Researcher: What surface does this minibinder cover on its target, a flavodoxin-like domain-containing protein from Methanosarcinaceae?

Target: MKTLVTYMSQTGNTKKIAEAIYEEITGEKDIKDIKDVSNFEGYDLVFVGFPVQQFNIPENVSEVVKENVAGKNIAFFMTHAVPEGTEAIHSWTGSCKDIAATGNYLGTFDCQGELAQPLIDRLLESDDPQMREFAQMGPSTKGQPDESRVQKAREFAKEIQAKVQ

Starting binder: SPEERRRLEEIAEAAVARAMREGREKGVPVDEERLREYYRKAIDLGLDEELLREFIDPLFQLIFANH

Modeller: It covers target loops around Gln54, Phe55 and Ala81, and a helical patch where Leu119, Leu123, Met131 and Phe134 lie beside charged Arg122 and Asp128. The binder's third helix supplies most contacts. All structures and binding effects here are predictions, and experiments might show otherwise.

Researcher: What comes of changing the binder's aspartate 57 to isoleucine and phenylalanine 60 to tyrosine?

Modeller: The mutant ranks about the same. On the third helix, position 57 trades a hydrogen bond to the target's Gln54 backbone for contact with Ala81. Tyr60 keeps target Phe55, leaves Gln54 and reaches Ala88 and Trp92. The pose shifts, and gains may offset losses.

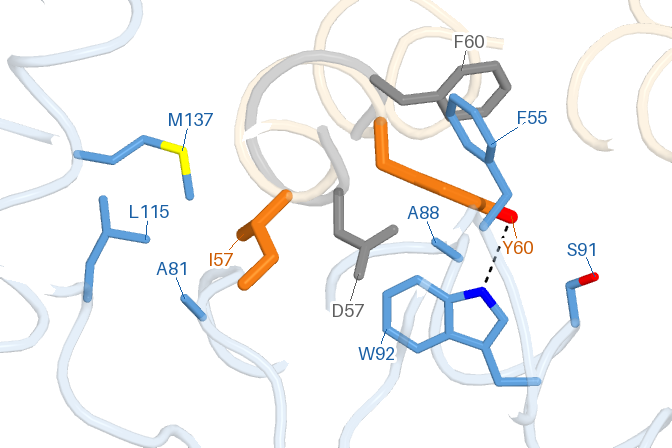
Aspartate 57 to isoleucine and phenylalanine 60 to tyrosine, with old side chains gray and overlaid on the new pose, new ones orange, and target Phe55, Ala81 and Trp92 blue. Dashes in these pictures mark polar contacts in a single prediction; the description keeps to bonds found in a majority of the models.

Researcher: And proline 58 to tryptophan?

Modeller: Predicted binding is essentially unchanged. This third-helix proline touches target Leu115. Tryptophan adds Ala81 and Met137 in a shifted pose, so extra bulk alone seems insufficient.

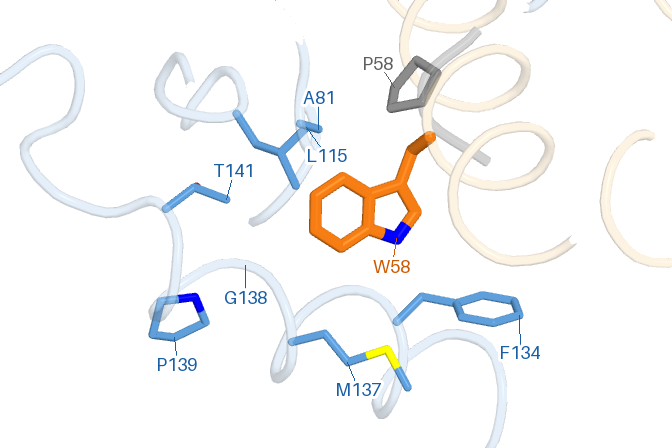
Proline 58 to tryptophan, near target Ala81, Leu115 and Met137.

Researcher: Aspartate 57 to asparagine, with glutamine 61 to leucine?

Modeller: The ranking holds level. Asn57 only grazes the target, and Leu61 exchanges hydrogen bonds to the target's Val52 and Ala81 backbones for contact with its Phe55. New contacts elsewhere may compensate.

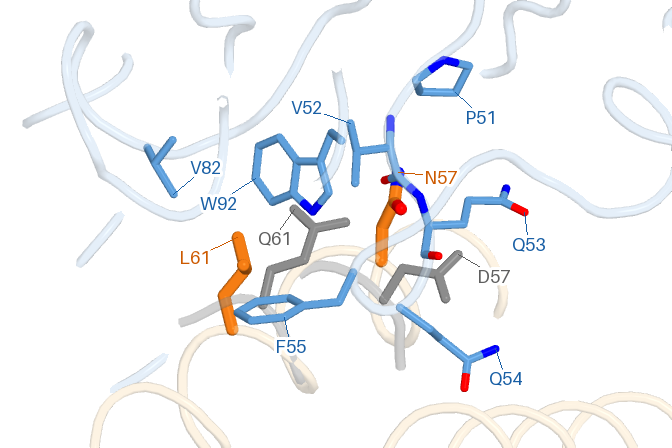
Aspartate 57 to asparagine and glutamine 61 to leucine, beside target Val52, Gln54 and Phe55.

Researcher: What about leucine 47 to glutamine?

Modeller: It is a large predicted loss. This loop leucine rests against target Arg122, perhaps shielding its hydrocarbon stem. The mutant cannot be placed reliably, so the cause is uncertain.

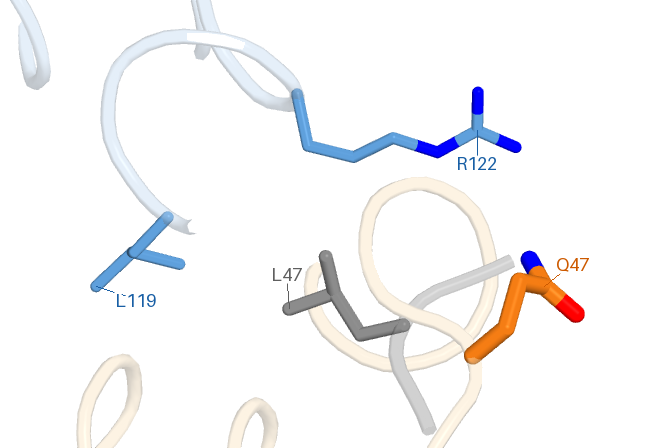
Leucine 47 to glutamine, overlaid on the earlier pose beside target Leu119 and Arg122.

Researcher: Proline 58 to tyrosine?

Modeller: This ranks far higher and becomes the parent sequence. As the pose shifts, tyrosine keeps target Leu115, adds Ala81, Phe134 and Pro139, and hydrogen-bonds to the Phe134 backbone. A ring tipped with a hydroxyl plausibly suits this site, since tryptophan makes no such bond.

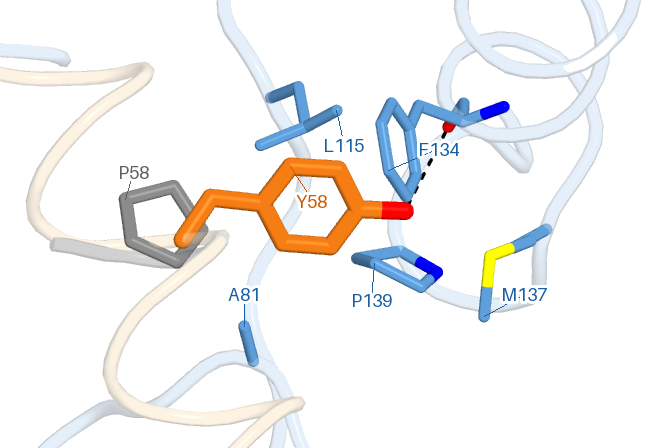
Proline 58 to tyrosine, among target Ala81, Leu115, Phe134 and Pro139.

Researcher: And tyrosine 58 to isoleucine?

Modeller: Predicted binding is weaker. Isoleucine touches target Leu115 and Met137 but gives up Ala81, Phe134, Pro139 and the hydrogen bond, suggesting that tyrosine's reach and hydroxyl matter.

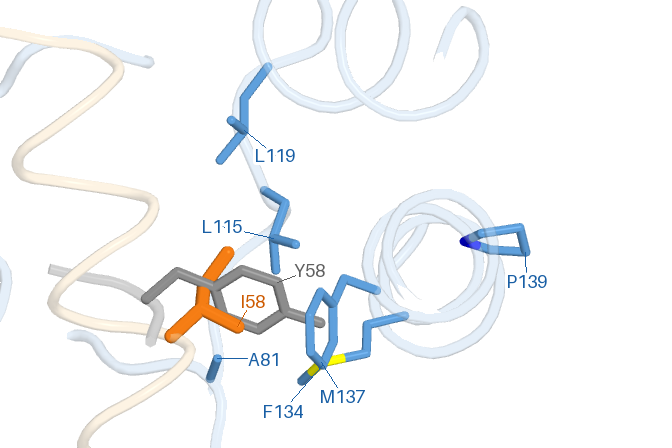
Tyrosine 58 to isoleucine, near target Leu115, Phe134 and Met137.

Researcher: How does alanine 42 to phenylalanine fare?

Modeller: It ranks lower. This second-helix alanine just brushes target Met131, while phenylalanine also reaches Leu119, Arg122 and Leu123. However, binder Leu47 loses contacts and Leu45 loses its backbone hydrogen bond to target Arg122, so the ring may displace its neighbours.

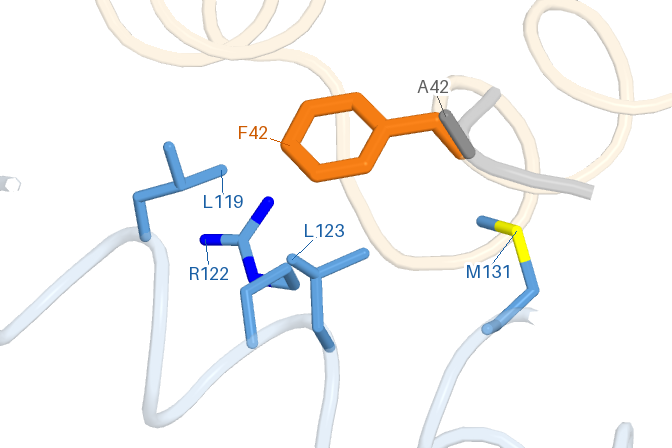
Alanine 42 to phenylalanine, among target Leu119, Arg122, Leu123 and Met131.

Researcher: Tyrosine 38 to arginine, with isoleucine 56 to valine?

Modeller: Together they give a predicted loss. On the second helix, Tyr38 lies against target Gln130, Met131 and Phe134; arginine hydrogen-bonds to the first and still touches the others. Val56 loses a faint contact with target Gln54. Charge beside a hydrophobic patch may be costly, but neither edit is isolated.

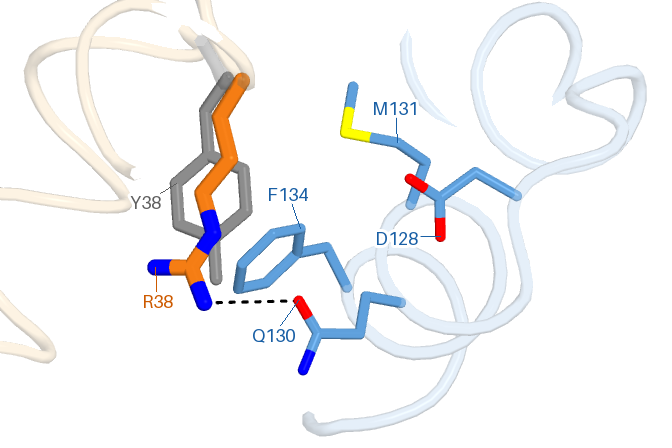
Tyrosine 38 to arginine, beside target Gln130, Met131 and Phe134.

Researcher: Arginine 18 to valine?

Modeller: The mutant ranks lower. From the first helix, arginine hydrogen-bonds to target Gln54 and leans on target Phe55. Valine makes no lasting contact, probably being too short.

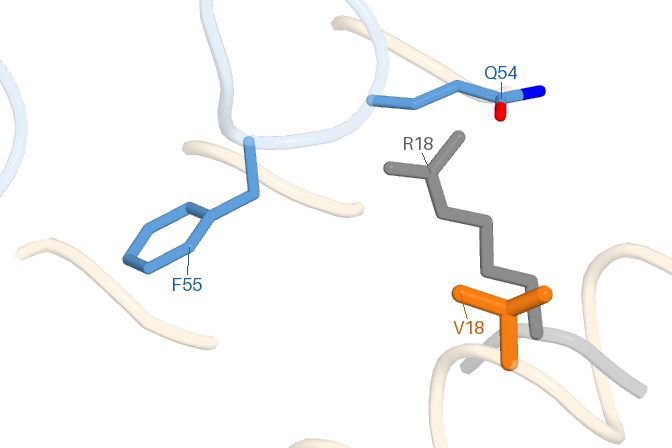
Arginine 18 to valine, with target Gln54 and Phe55.

Researcher: What about asparagine 66 to lysine?

Modeller: Predicted binding weakens. Near the binder's end, asparagine skims target Thr86 and Glu87, and lysine finds no stable partner. That explains little, though binder Gly46 also loses a backbone hydrogen bond to target Arg122.

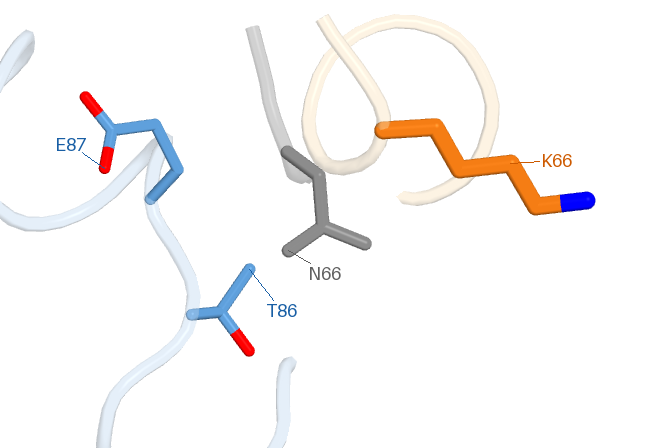
Asparagine 66 to lysine, with target Thr86 and Glu87.

Researcher: Leucine 51 to tyrosine?

Modeller: That is a predicted loss. This third-helix leucine sits against target Pro118 and Leu119. Tyrosine keeps Pro118 but swaps Leu119 for Ala116, perhaps fitting the hydrophobic surface less snugly.

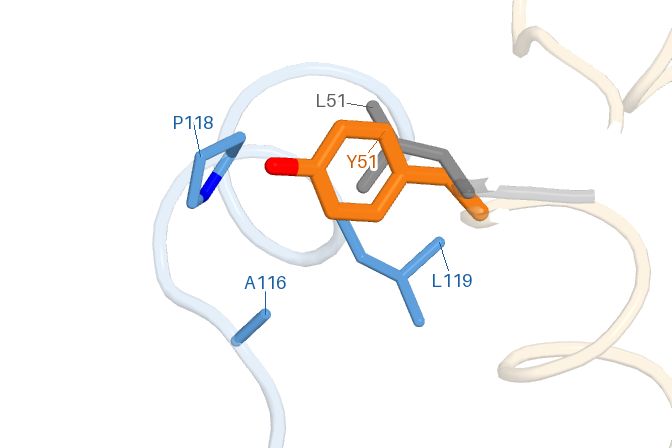
Leucine 51 to tyrosine, near target Ala116, Pro118 and Leu119.

Researcher: And glutamate 22 to leucine?

Modeller: Predicted binding is stronger, and the edit joins the parent sequence. Both side chains meet target Phe55 from the first helix, but leucine likely suits an aromatic ring better than a carboxylate does. Binder Lys26 now reaches that ring too.

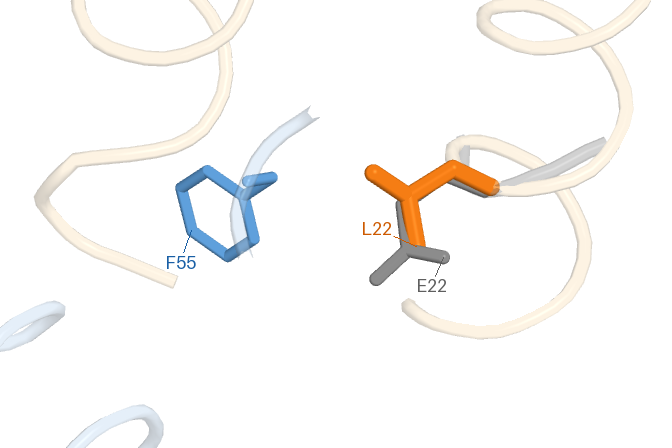
Glutamate 22 to leucine, beside target Phe55.

Researcher: Tyrosine 38 to leucine?

Modeller: It ranks about level, so tyrosine stays. Leucine covers the same target residues, Gln130, Met131 and Phe134, suggesting that a ring is optional here.

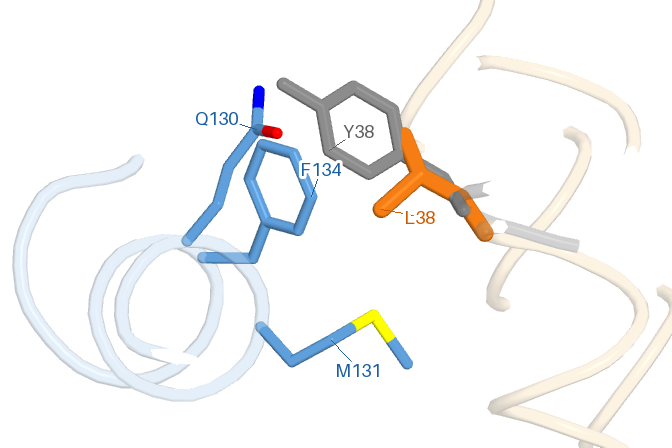
Tyrosine 38 to leucine, near target Gln130, Met131 and Phe134.

Researcher: Leucine 51 to valine, plus glutamate 54 to tyrosine?

Modeller: The pair ranks far lower. Val51 retains target Pro118 and Leu119. Tyr54 keeps glutamate's contacts with target Leu115, Ala116 and Leu119, adds Thr11, and hydrogen-bonds to the backbone of Glu114 instead of Ala116. Binder Leu47 loses target Leu119. These contacts don't explain so large a drop or single out either edit.

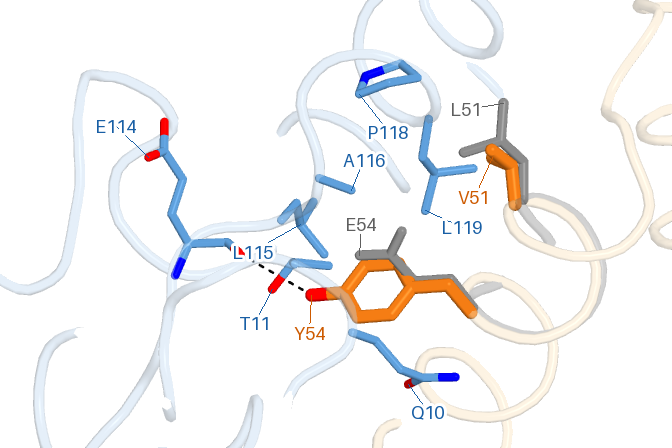
Leucine 51 to valine and glutamate 54 to tyrosine, near target Thr11, Glu114, Ala116 and Leu119.

Researcher: Leucine 62 to tryptophan, with asparagine 66 to arginine?

Modeller: There is no clear predicted change. Tryptophan meets target Phe134 and Met137 from the third helix just as leucine does, and Arg66 has no consistent partner.

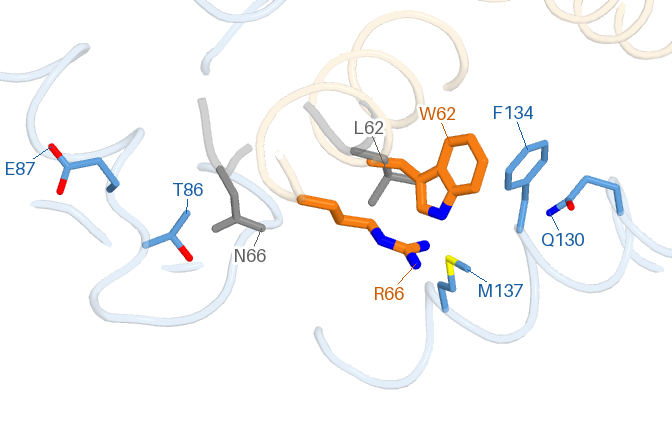
Leucine 62 to tryptophan and asparagine 66 to arginine, with target Glu87, Phe134 and Met137.

Researcher: Glutamate 54 to leucine, with glutamine 61 to glutamate?

Modeller: They bring a predicted gain, and both enter the parent sequence. Leu54 leaves target Leu115, Ala116 and Leu119 for Thr11. Glu61 keeps target Ala81 and Trp92, adds His80, and hydrogen-bonds to the backbones of Ala81 and Val82 rather than Val52 and Ala81. A carboxylate may suit that loop's amides, but either edit could be responsible.

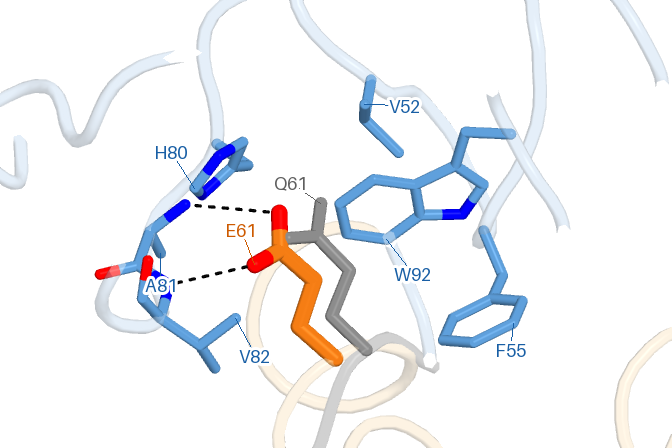
Glutamine 61 to glutamate, among target His80, Ala81, Val82 and Trp92.

Researcher: What about the binder's phenylalanine 55 to tyrosine?

Modeller: The ranking hardly moves. Either ring nestles against target Leu119, Leu123, Met131 and Phe134, and the hydroxyl appears to add nothing.

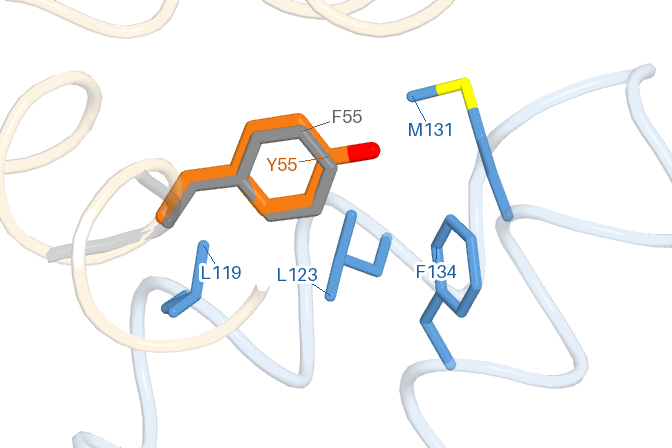
Phenylalanine 55 to tyrosine, among target Leu119, Leu123, Met131 and Phe134.

Researcher: Phenylalanine 60 to tryptophan?

Modeller: This ranks lower. Phenylalanine spans target Gln54 and Phe55, whereas tryptophan holds only Gln54. Losing the ring-to-ring contact, which tyrosine preserves in the earlier pair, may be the cost.

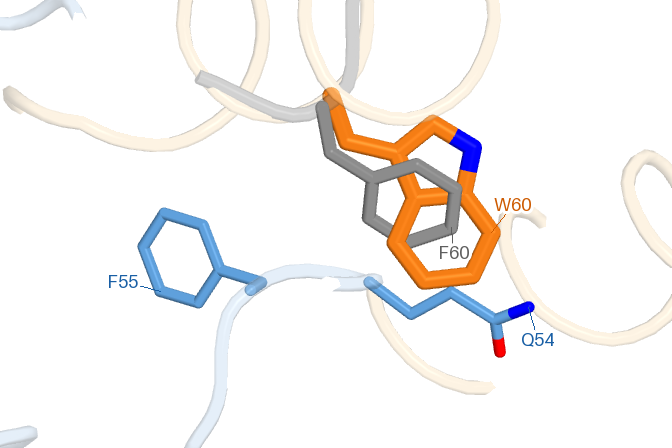
Phenylalanine 60 to tryptophan, beside target Gln54 and Phe55.

Researcher: And aspartate 57 to lysine?

Modeller: Predicted binding is far weaker. Lysine touches target Val52, giving up Gln53 and the hydrogen bond to the Gln54 backbone. Binder Glu61 also loses target His80, Val82 and Trp92. Earlier pairs shed the Gln54 bond without penalty, so the long, positive side chain may do its harm by disturbing Glu61.

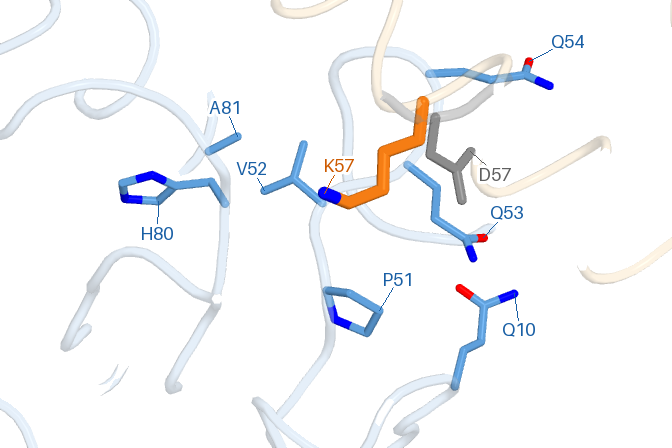
Aspartate 57 to lysine, near target Val52, Gln53, Gln54 and His80.

Researcher: Which design ranks highest overall?

Modeller: The one combining glutamate 22 to leucine, glutamate 54 to leucine, proline 58 to tyrosine and glutamine 61 to glutamate. It ranks far above the start, with a confidently predicted interface.

Final binder: SPEERRRLEEIAEAAVARAMRLGREKGVPVDEERLREYYRKAIDLGLDEELLRLFIDYLFELIFANH

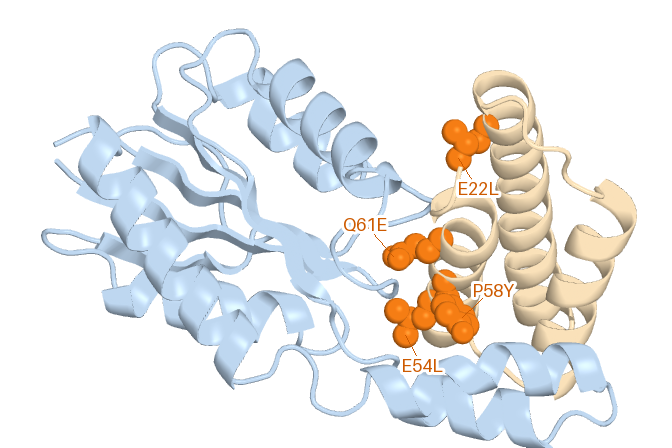
The final complex, with the target pale blue, the binder pale orange and the changed side chains as orange spheres.

Researcher: So what does this target want from a binder?

Modeller: The predictions favor tyrosine at binder position 58, reaching the target's Phe134 backbone, and hydrophobic cover for target Phe55 from binder Leu22 and Phe60. Over the target's helical patch, they favor leucines at binder positions 47 and 51, phenylalanine or tyrosine at 55, and tyrosine or leucine at 38. The target's loops appear to suit polar partners in binder Arg18, Asp57 and Glu61, though the last is supported only together with Leu54.

They argue against glutamine at binder position 47, lysine at 57 or 66, and valine at 51 paired with tyrosine at 54. They also disfavor larger aromatics at 42, 51 and 60, where added bulk seems to cost existing contacts.